The target is a lipoprotein from Leptospira.

Target sequence: MLGMHHELTHSVDRKFLSPNKNSLSEPDPEWEKLNAPEFQYYGKDNFLQLPNVWHPLPGIMLPYGASLLGEDRAVFGALIMGWPATYNLLVQACQTDPFVAAKVRLTVSRWKQFWPFPNAENTEWKIRMAQSERDCR

Starting binder: SSNDSYNVRRLKLAVYFLKNRPDLMTVERAVKSRELVMGIAAELVAKGEEPEKARALLAEFERLYEEFMAANAEEAAEYERRQ

Modelled complex:
Amino acid sequence: MLGMHHELTHSVDRKFLSPNKNSLSEPDPEWEKLNAPEFQYYGKDNFLQLPNVWHPLPGIMLPYGASLLGEDRAVFGALIMGWPATYNLLVQACQTDPFVAAKVRLTVSRWKQFWPFPNAENTEWKIRMAQSERDCR
Amino acid sequence: SSNDSYNVRRLKLAVYFLKNRPDLMTVERAVKSRELVMGIAAELVAKGEEPEKARALLAEFERLYEEFMAANAEEAAEYERRQ
Repeated sequence: MLGMHHELTHSVDRKFLSPNKNSLSEPDPEWEKLNAPEFQYYGKDNFLQLPNVWHPLPGIMLPYGASLLGEDRAVFGALIMGWPATYNLLVQACQTDPFVAAKVRLTVSRWKQFWPFPNAENTEWKIRMAQSERDCR
Repeated sequence: SSNDSYNVRRLKLAVYFLKNRPDLMTVERAVKSRELVMGIAAELVAKGEEPEKARALLAEFERLYEEFMAANAEEAAEYERRQ
């Protein structure tokens, strides 16, 4: 489940946000400013230096999310759509970490801008977008 | 540090934002954060898991929280009216 939503978020990013470049490492200044000033993404091999725990750094929900910009975005998509226990971890983090809260809002904002199905108001995606906006205000 | 337990790290992150980035905090987030911090600290103390560190981090959080609420008194008053 988490893996599927993770990959779907990558596909959405590629199709709607960066159709030609959709690179996991291409610059995303709007997202990058939602990290601590000293933070730099670790690259695909070095994120294993982080403890294997939830919310290991300001603005980062999983060690894998610290590897590349696109993986960070995909982790947020997976958590917004996650099972209740996993989603609750996201909510608890966004209540104390304003970078997490801002990344949830940006993820949802981008989904709303590029989600092409306005008549799908009761889909799981639309329900979860509204829920996460309320919970991570 | 990297040796902190998950719950100790959650306390440290809550302190970090009130200390270093209060500009990113809202009253609502601070209130909810305080509830979470108190629960985490209580759990650590009850289990005997680094109880002195948990108490110290809670005390630091409470001090910063009071400063934040005083600095944001108008927003705090508005939040209270909604409750």

All structures and outcomes described here are computed predictions, and none has been verified by measurement.

## Mutant 1: A14W

The starting binder serves as the first reference. A14W replaces an alanine in its first helix that has no stable target contact. The mutant is predicted to engage the target far more tightly than the reference does. W14 rests against target P58, T96 and D97, probably filling space that alanine leaves empty. The binder also shifts, giving up some contacts while its Y6 reaches target L50, P51 and the P56 backbone. This mutant becomes the reference.

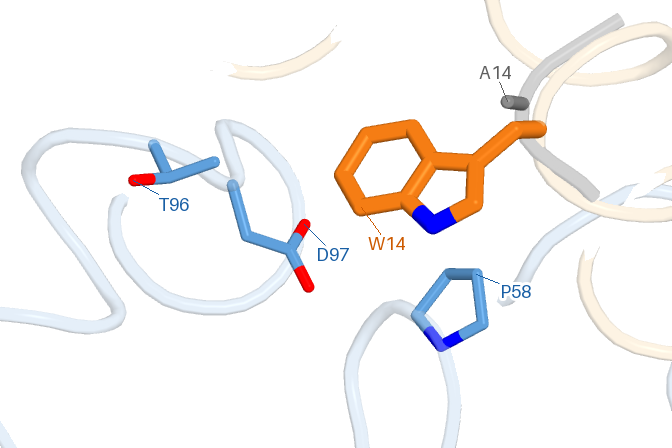
A14W with the old binder overlaid on the new pose, showing the old side chain in gray, the new in orange, and target P58, T96 and D97 in blue. The close-ups each come from a single predicted structure, whose polar contacts are dashed; the text counts only contacts that most of the models share.

## Mutant 2: L24I

L24I alters a binder loop residue touching target F99. Of the two, the reference is by far the better predicted binder. The mutant cannot be placed reliably on the target, so no contacts explain the loss. Leucine stays.

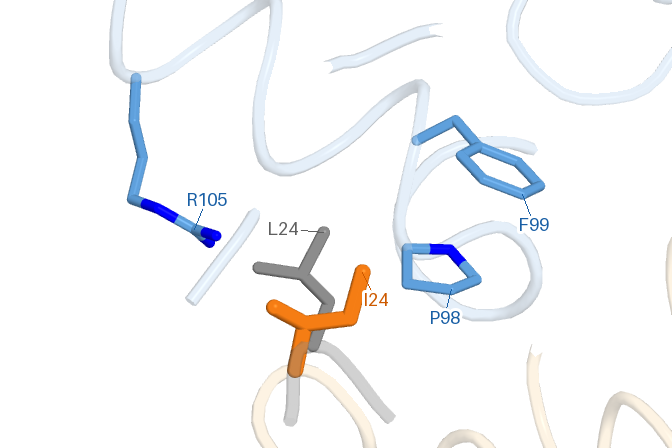
L24I beside target P98, F99 and R105.

## Mutant 3: Y16A

Y16A removes a first-helix ring that lies against target P37 and E38. Following this substitution, predicted binding is much stronger. Alanine touches the same residues, suggesting that the ring's bulk is unnecessary and may hinder seating. A14W+Y16A becomes the reference.

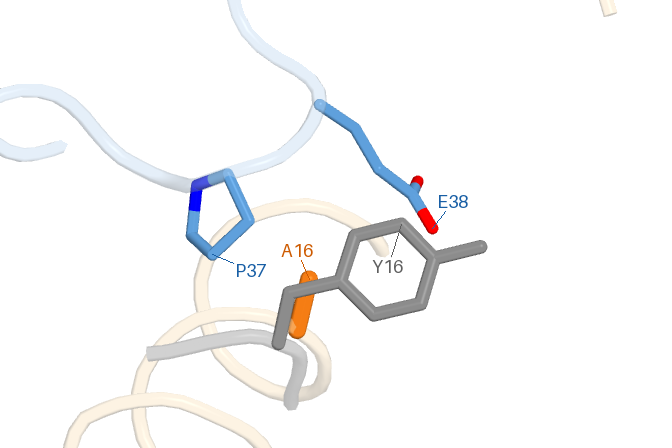
Y16A beside target P37 and E38.

## Mutant 4: A16V

A16V enlarges that alanine next to target P37 and E38. The binder bearing it is expected to engage the target far less tightly than the reference does. Valine makes no lasting contact, and binder L13 loses target F39. In this background, the branched side chain may disturb how the helix sits. Alanine stays.

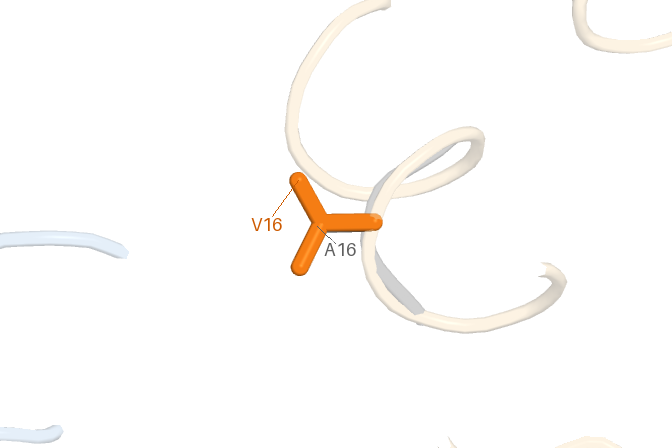
A16V with the old binder overlaid on the new pose and no target residue near enough to draw.

## Mutant 5: F17M

F17M replaces a first-helix phenylalanine contacting target P98 and F99. Between mutant and reference, the better predicted binder is the mutant. Methionine preserves these contacts, and binder W14 gains target H55. A flexible hydrophobic chain may let the neighboring tryptophan settle more fully. A14W+Y16A+F17M becomes the reference.

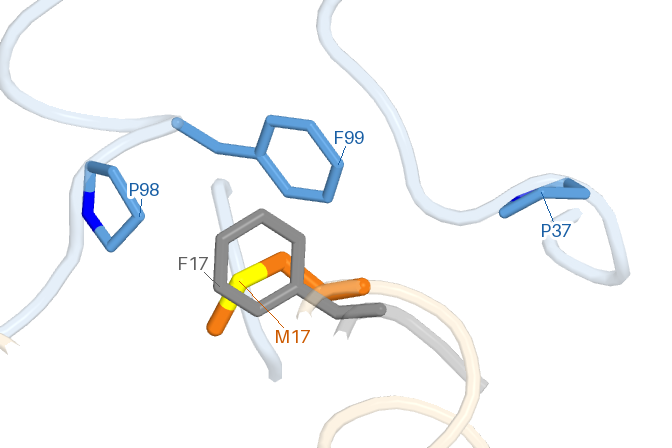
F17M beside target P37, P98 and F99.

## Mutant 6: Y6V

Y6V replaces a first-helix tyrosine that nestles among target L50, P51, P56 and L57 and hydrogen-bonds to the P56 backbone. After the change, modelled binding is much weaker. Valine reaches only target Q49 and L50, and binder L13 and R21 lose contacts. Binder R10 takes over the backbone bond, but apparently cannot make up for the ring. Tyrosine is retained.

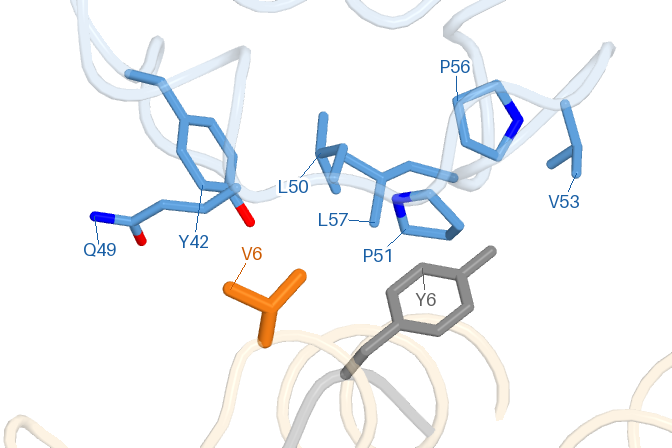
Y6V with nearby target residues, including Q49, L50, P51, P56 and L57.

## Mutant 7: A16V

A16V is now made alongside binder M17, where the alanine only grazes target A36, P37 and E38. This mutant is predicted to engage the target about as tightly as the reference does. Valine touches target P37, while binder R10 gains target L57 and binder L13 loses target E38. The contrast with mutant 4 suggests that room for valine depends on its neighbor at position 17. The reference stands.

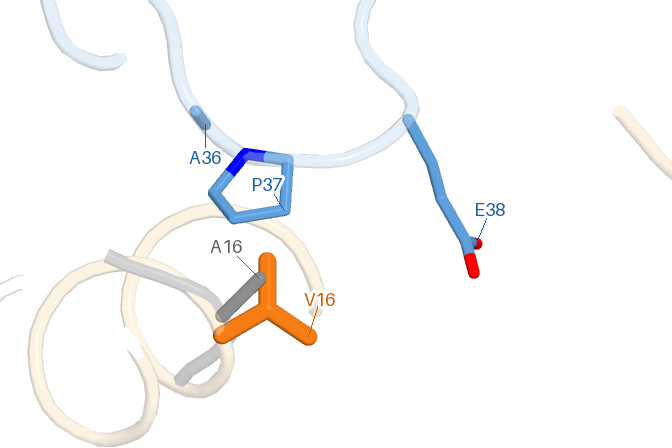
A16V beside target A36, P37 and E38.

## Mutant 8: R9E

R9E reverses the charge of a first-helix residue that just brushes target Y42. Neither mutant nor reference is clearly the better predicted binder. Glutamate finds no steady partner, though binder R10 gains target L57. Position 9 seems too peripheral for its charge to matter much, and arginine remains.

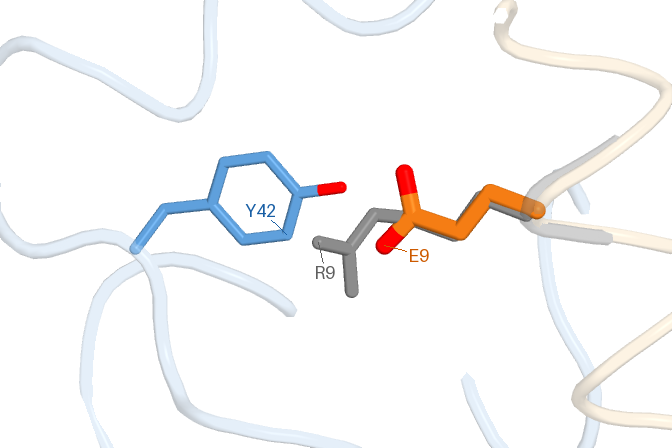
R9E beside target Y42.

## Mutant 9: L24I

L24I is applied to the present reference, whose loop leucine touches target F99 and A102. Following the substitution, predicted binding is about as strong as before. Isoleucine contacts target P98 and F99, and binder A16 gains target P37. Unlike mutant 2, this binder carries Y16A+F17M, which may make the loop more forgiving, although neither substitution can be credited alone. Leucine is kept.

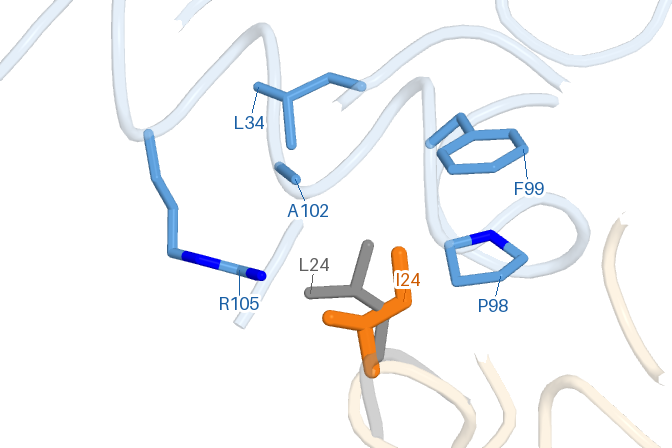
L24I beside target L34, P98, F99, A102 and R105.

## Mutant 10: W14Q

W14Q puts a polar amide in place of the binder ring spanning target H55, P58 and D97. The mutant is expected to engage the target less tightly than the reference does. Glutamine retains only P58, and binder L13 loses target A36, although binder S33 gains a hydrogen bond to the target T96 backbone. As with alanine, the likely shortfall is too little packing surface. Tryptophan stays.

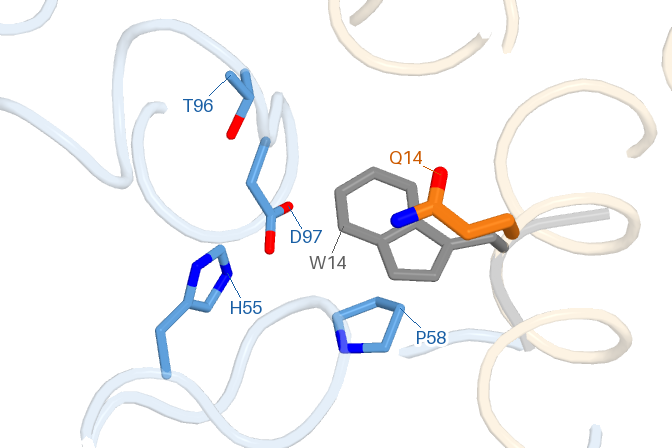
W14Q beside target H55, P58, T96 and D97.

## Mutant 11: N20Y

N20Y enlarges a residue at the end of the first helix that touches target P37. Of mutant and reference, neither is predicted to bind appreciably better. Tyrosine still touches only P37, while binder R10 gains target L57. The ring apparently finds little extra surface to cover and is not carried forward.

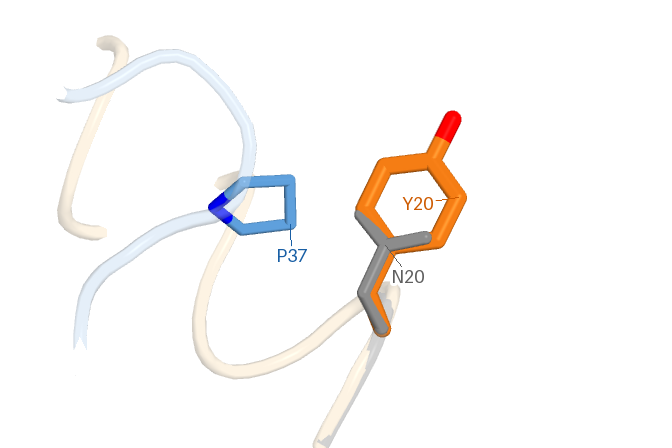
N20Y beside target P37.

## Mutant 12: Y6R

Y6R places a long, charged chain where the binder's tyrosine meets target L50, P51, P56 and L57. With this substitution, computed binding is far weaker. Arginine lies along target Q49, L50 and P51, and the bond to the P56 backbone again passes to binder R10. Binder L13, M17 and R21 also lose contacts. Together with Y6V, this suggests that neither length nor hydrophobicity alone replaces a hydroxyl-bearing ring. The reference is unchanged.

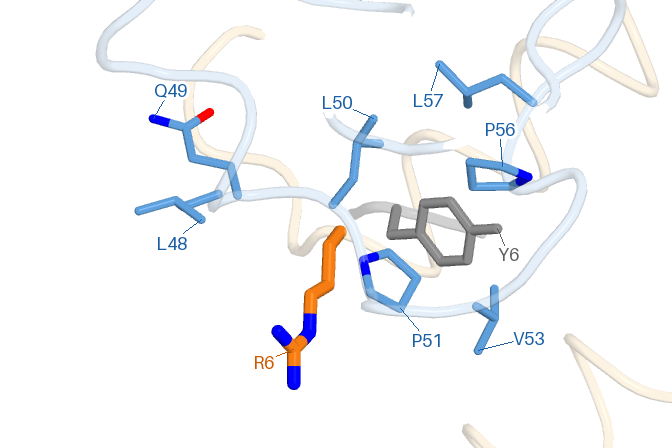
Y6R with nearby target residues, including Q49, L50, P51, P56 and L57.

## Mutant 13: R29V

R29V removes a second-helix arginine that hydrogen-bonds to the target backbone at C94, C136 and R137 and lies against Q95, T96 and P98, near the like-charged target R105. The mutant is predicted to engage the target far less tightly than the reference does. No reliable bound arrangement emerges, though valine plausibly lacks the reach and hydrogen-bond donors needed here. Arginine stays.

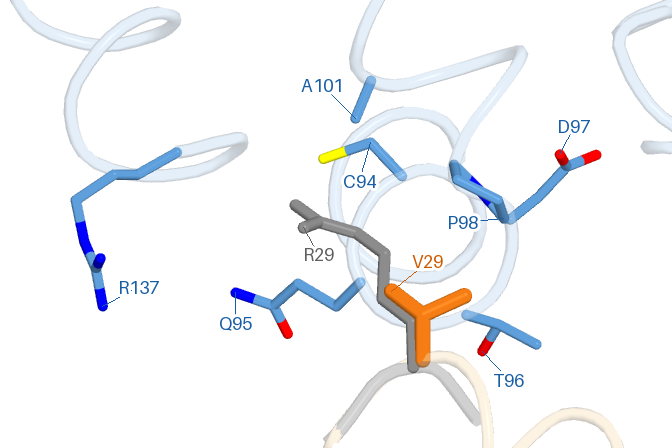
R29V overlaid on the earlier pose, with target residues including C94, Q95, T96, P98 and R137.

## Mutant 14: S33H

S33H enlarges a second-helix serine that skims target T96. Of the two, the reference is much the better predicted binder. Histidine also only skims T96, so the contacts leave the difference unexplained. Serine is kept.

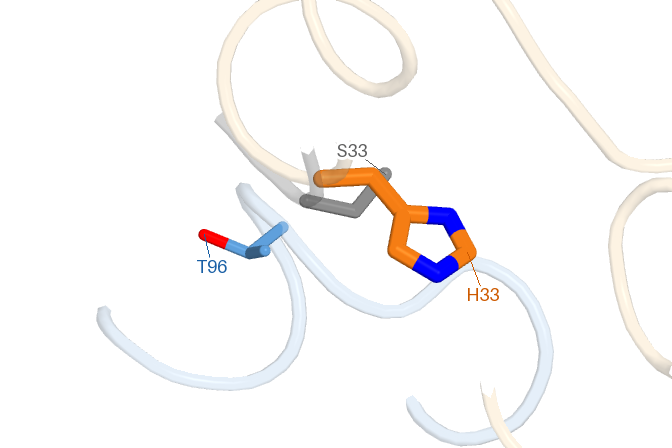
S33H beside target T96.

## Mutant 15: R21T

R21T shortens a binder loop residue that touches target F99 and hydrogen-bonds to the target K33 backbone. Afterward, modelled binding is about as strong as before. Threonine keeps F99 without the hydrogen bond, and binder A16 gains target P37. That bond therefore appears dispensable, but the reference stands.

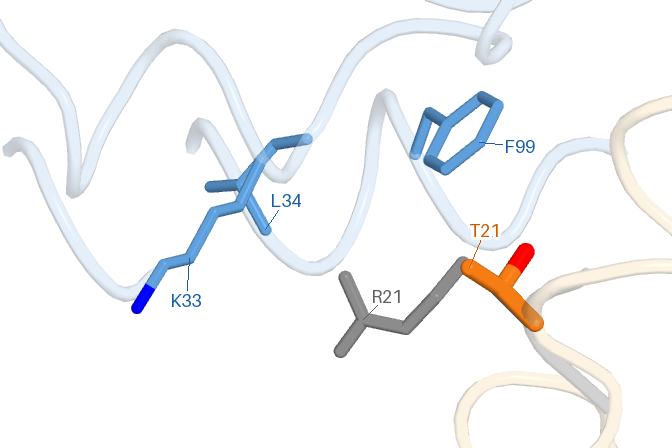
R21T beside target K33, L34 and F99.

## Mutant 16: L24Q

L24Q makes the loop position against target F99 and A102 polar. The binder bearing it is expected to engage the target about as tightly as the reference does. Glutamine keeps F99. Binder R10 and A16 gain target L57 and P37, respectively, while binder W14 loses target H55. In this background, several side chains seem able to cover F99. Leucine remains.

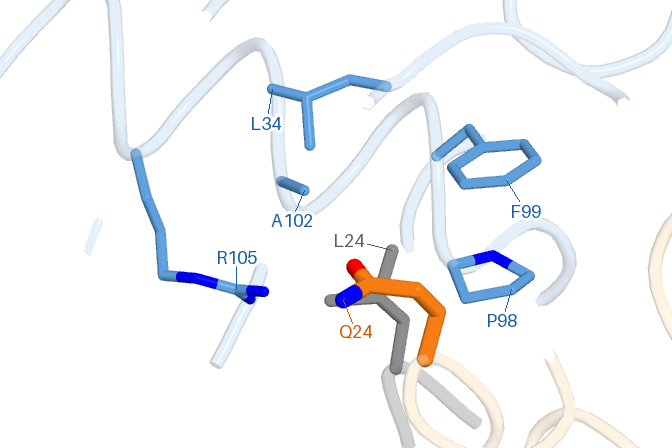
L24Q beside target L34, P98, F99, A102 and R105.

## Mutant 17: R29M

R29M puts a long, uncharged chain in place of the arginine bonded to the target backbone at C94, C136 and R137. Between mutant and reference, the better predicted binder is the reference, by a wide margin. Methionine lies against target T96, D97 and P98 without those bonds, and binder Y6 loses target L57. Read with R29V, this suggests that arginine's hydrogen bonds outweigh any repulsion from target R105. Arginine is retained.

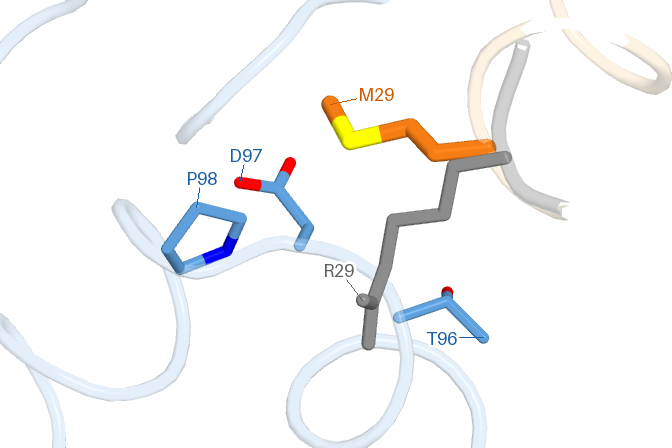
R29M with the old binder overlaid on the new pose, beside target T96, D97 and P98.

## What the predictions favor

The best design overall is A14W+Y16A+F17M, which has a confidently modelled interface and is predicted to bind far better than the starting binder.

Final sequence: SSNDSYNVRRLKLWVAMLKNRPDLMTVERAVKSRELVMGIAAELVAKGEEPEKARALLAEFERLYEEFMAANAEEAAEYERRQ

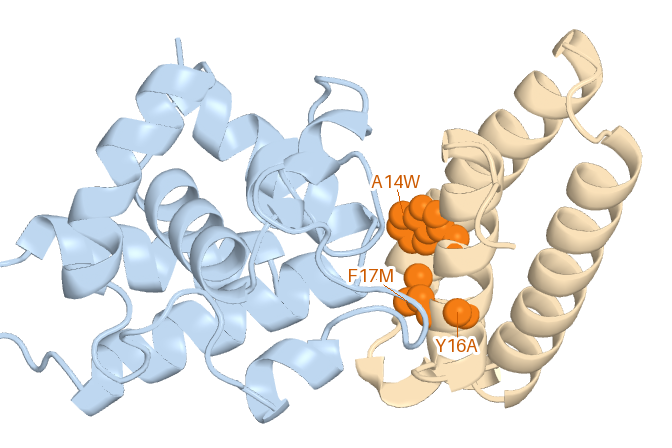
The final complex, with the target in pale blue, the binder in pale orange and side chains that differ from the start as orange spheres.

The predictions favor an interface carried by binder positions 6, 14 and 29. Position 6 calls for tyrosine, which covers the target loop from L50 to L57 and bonds to its backbone. Position 14 suits a broad tryptophan ring against target H55, P58 and D97. Position 29 favors arginine, whose tip donates hydrogen bonds to the target backbone. Supporting these, binder L13 supplies hydrophobic packing near target F39 and L57, and methionine at 17 suits target P98 and F99 better than phenylalanine does. Position 16 is safest as a small alanine.

Binder positions 9, 20, 21 and 24 tolerate the substitutions made in the final background, without predicted gain. The changes to avoid are loss of the rings at 6 and 14, a nonpolar residue at 29, tyrosine at 16 and histidine at 33. Valine at 16 and isoleucine at 24 call for caution, since each is predicted to be harmless in one background and very costly in another.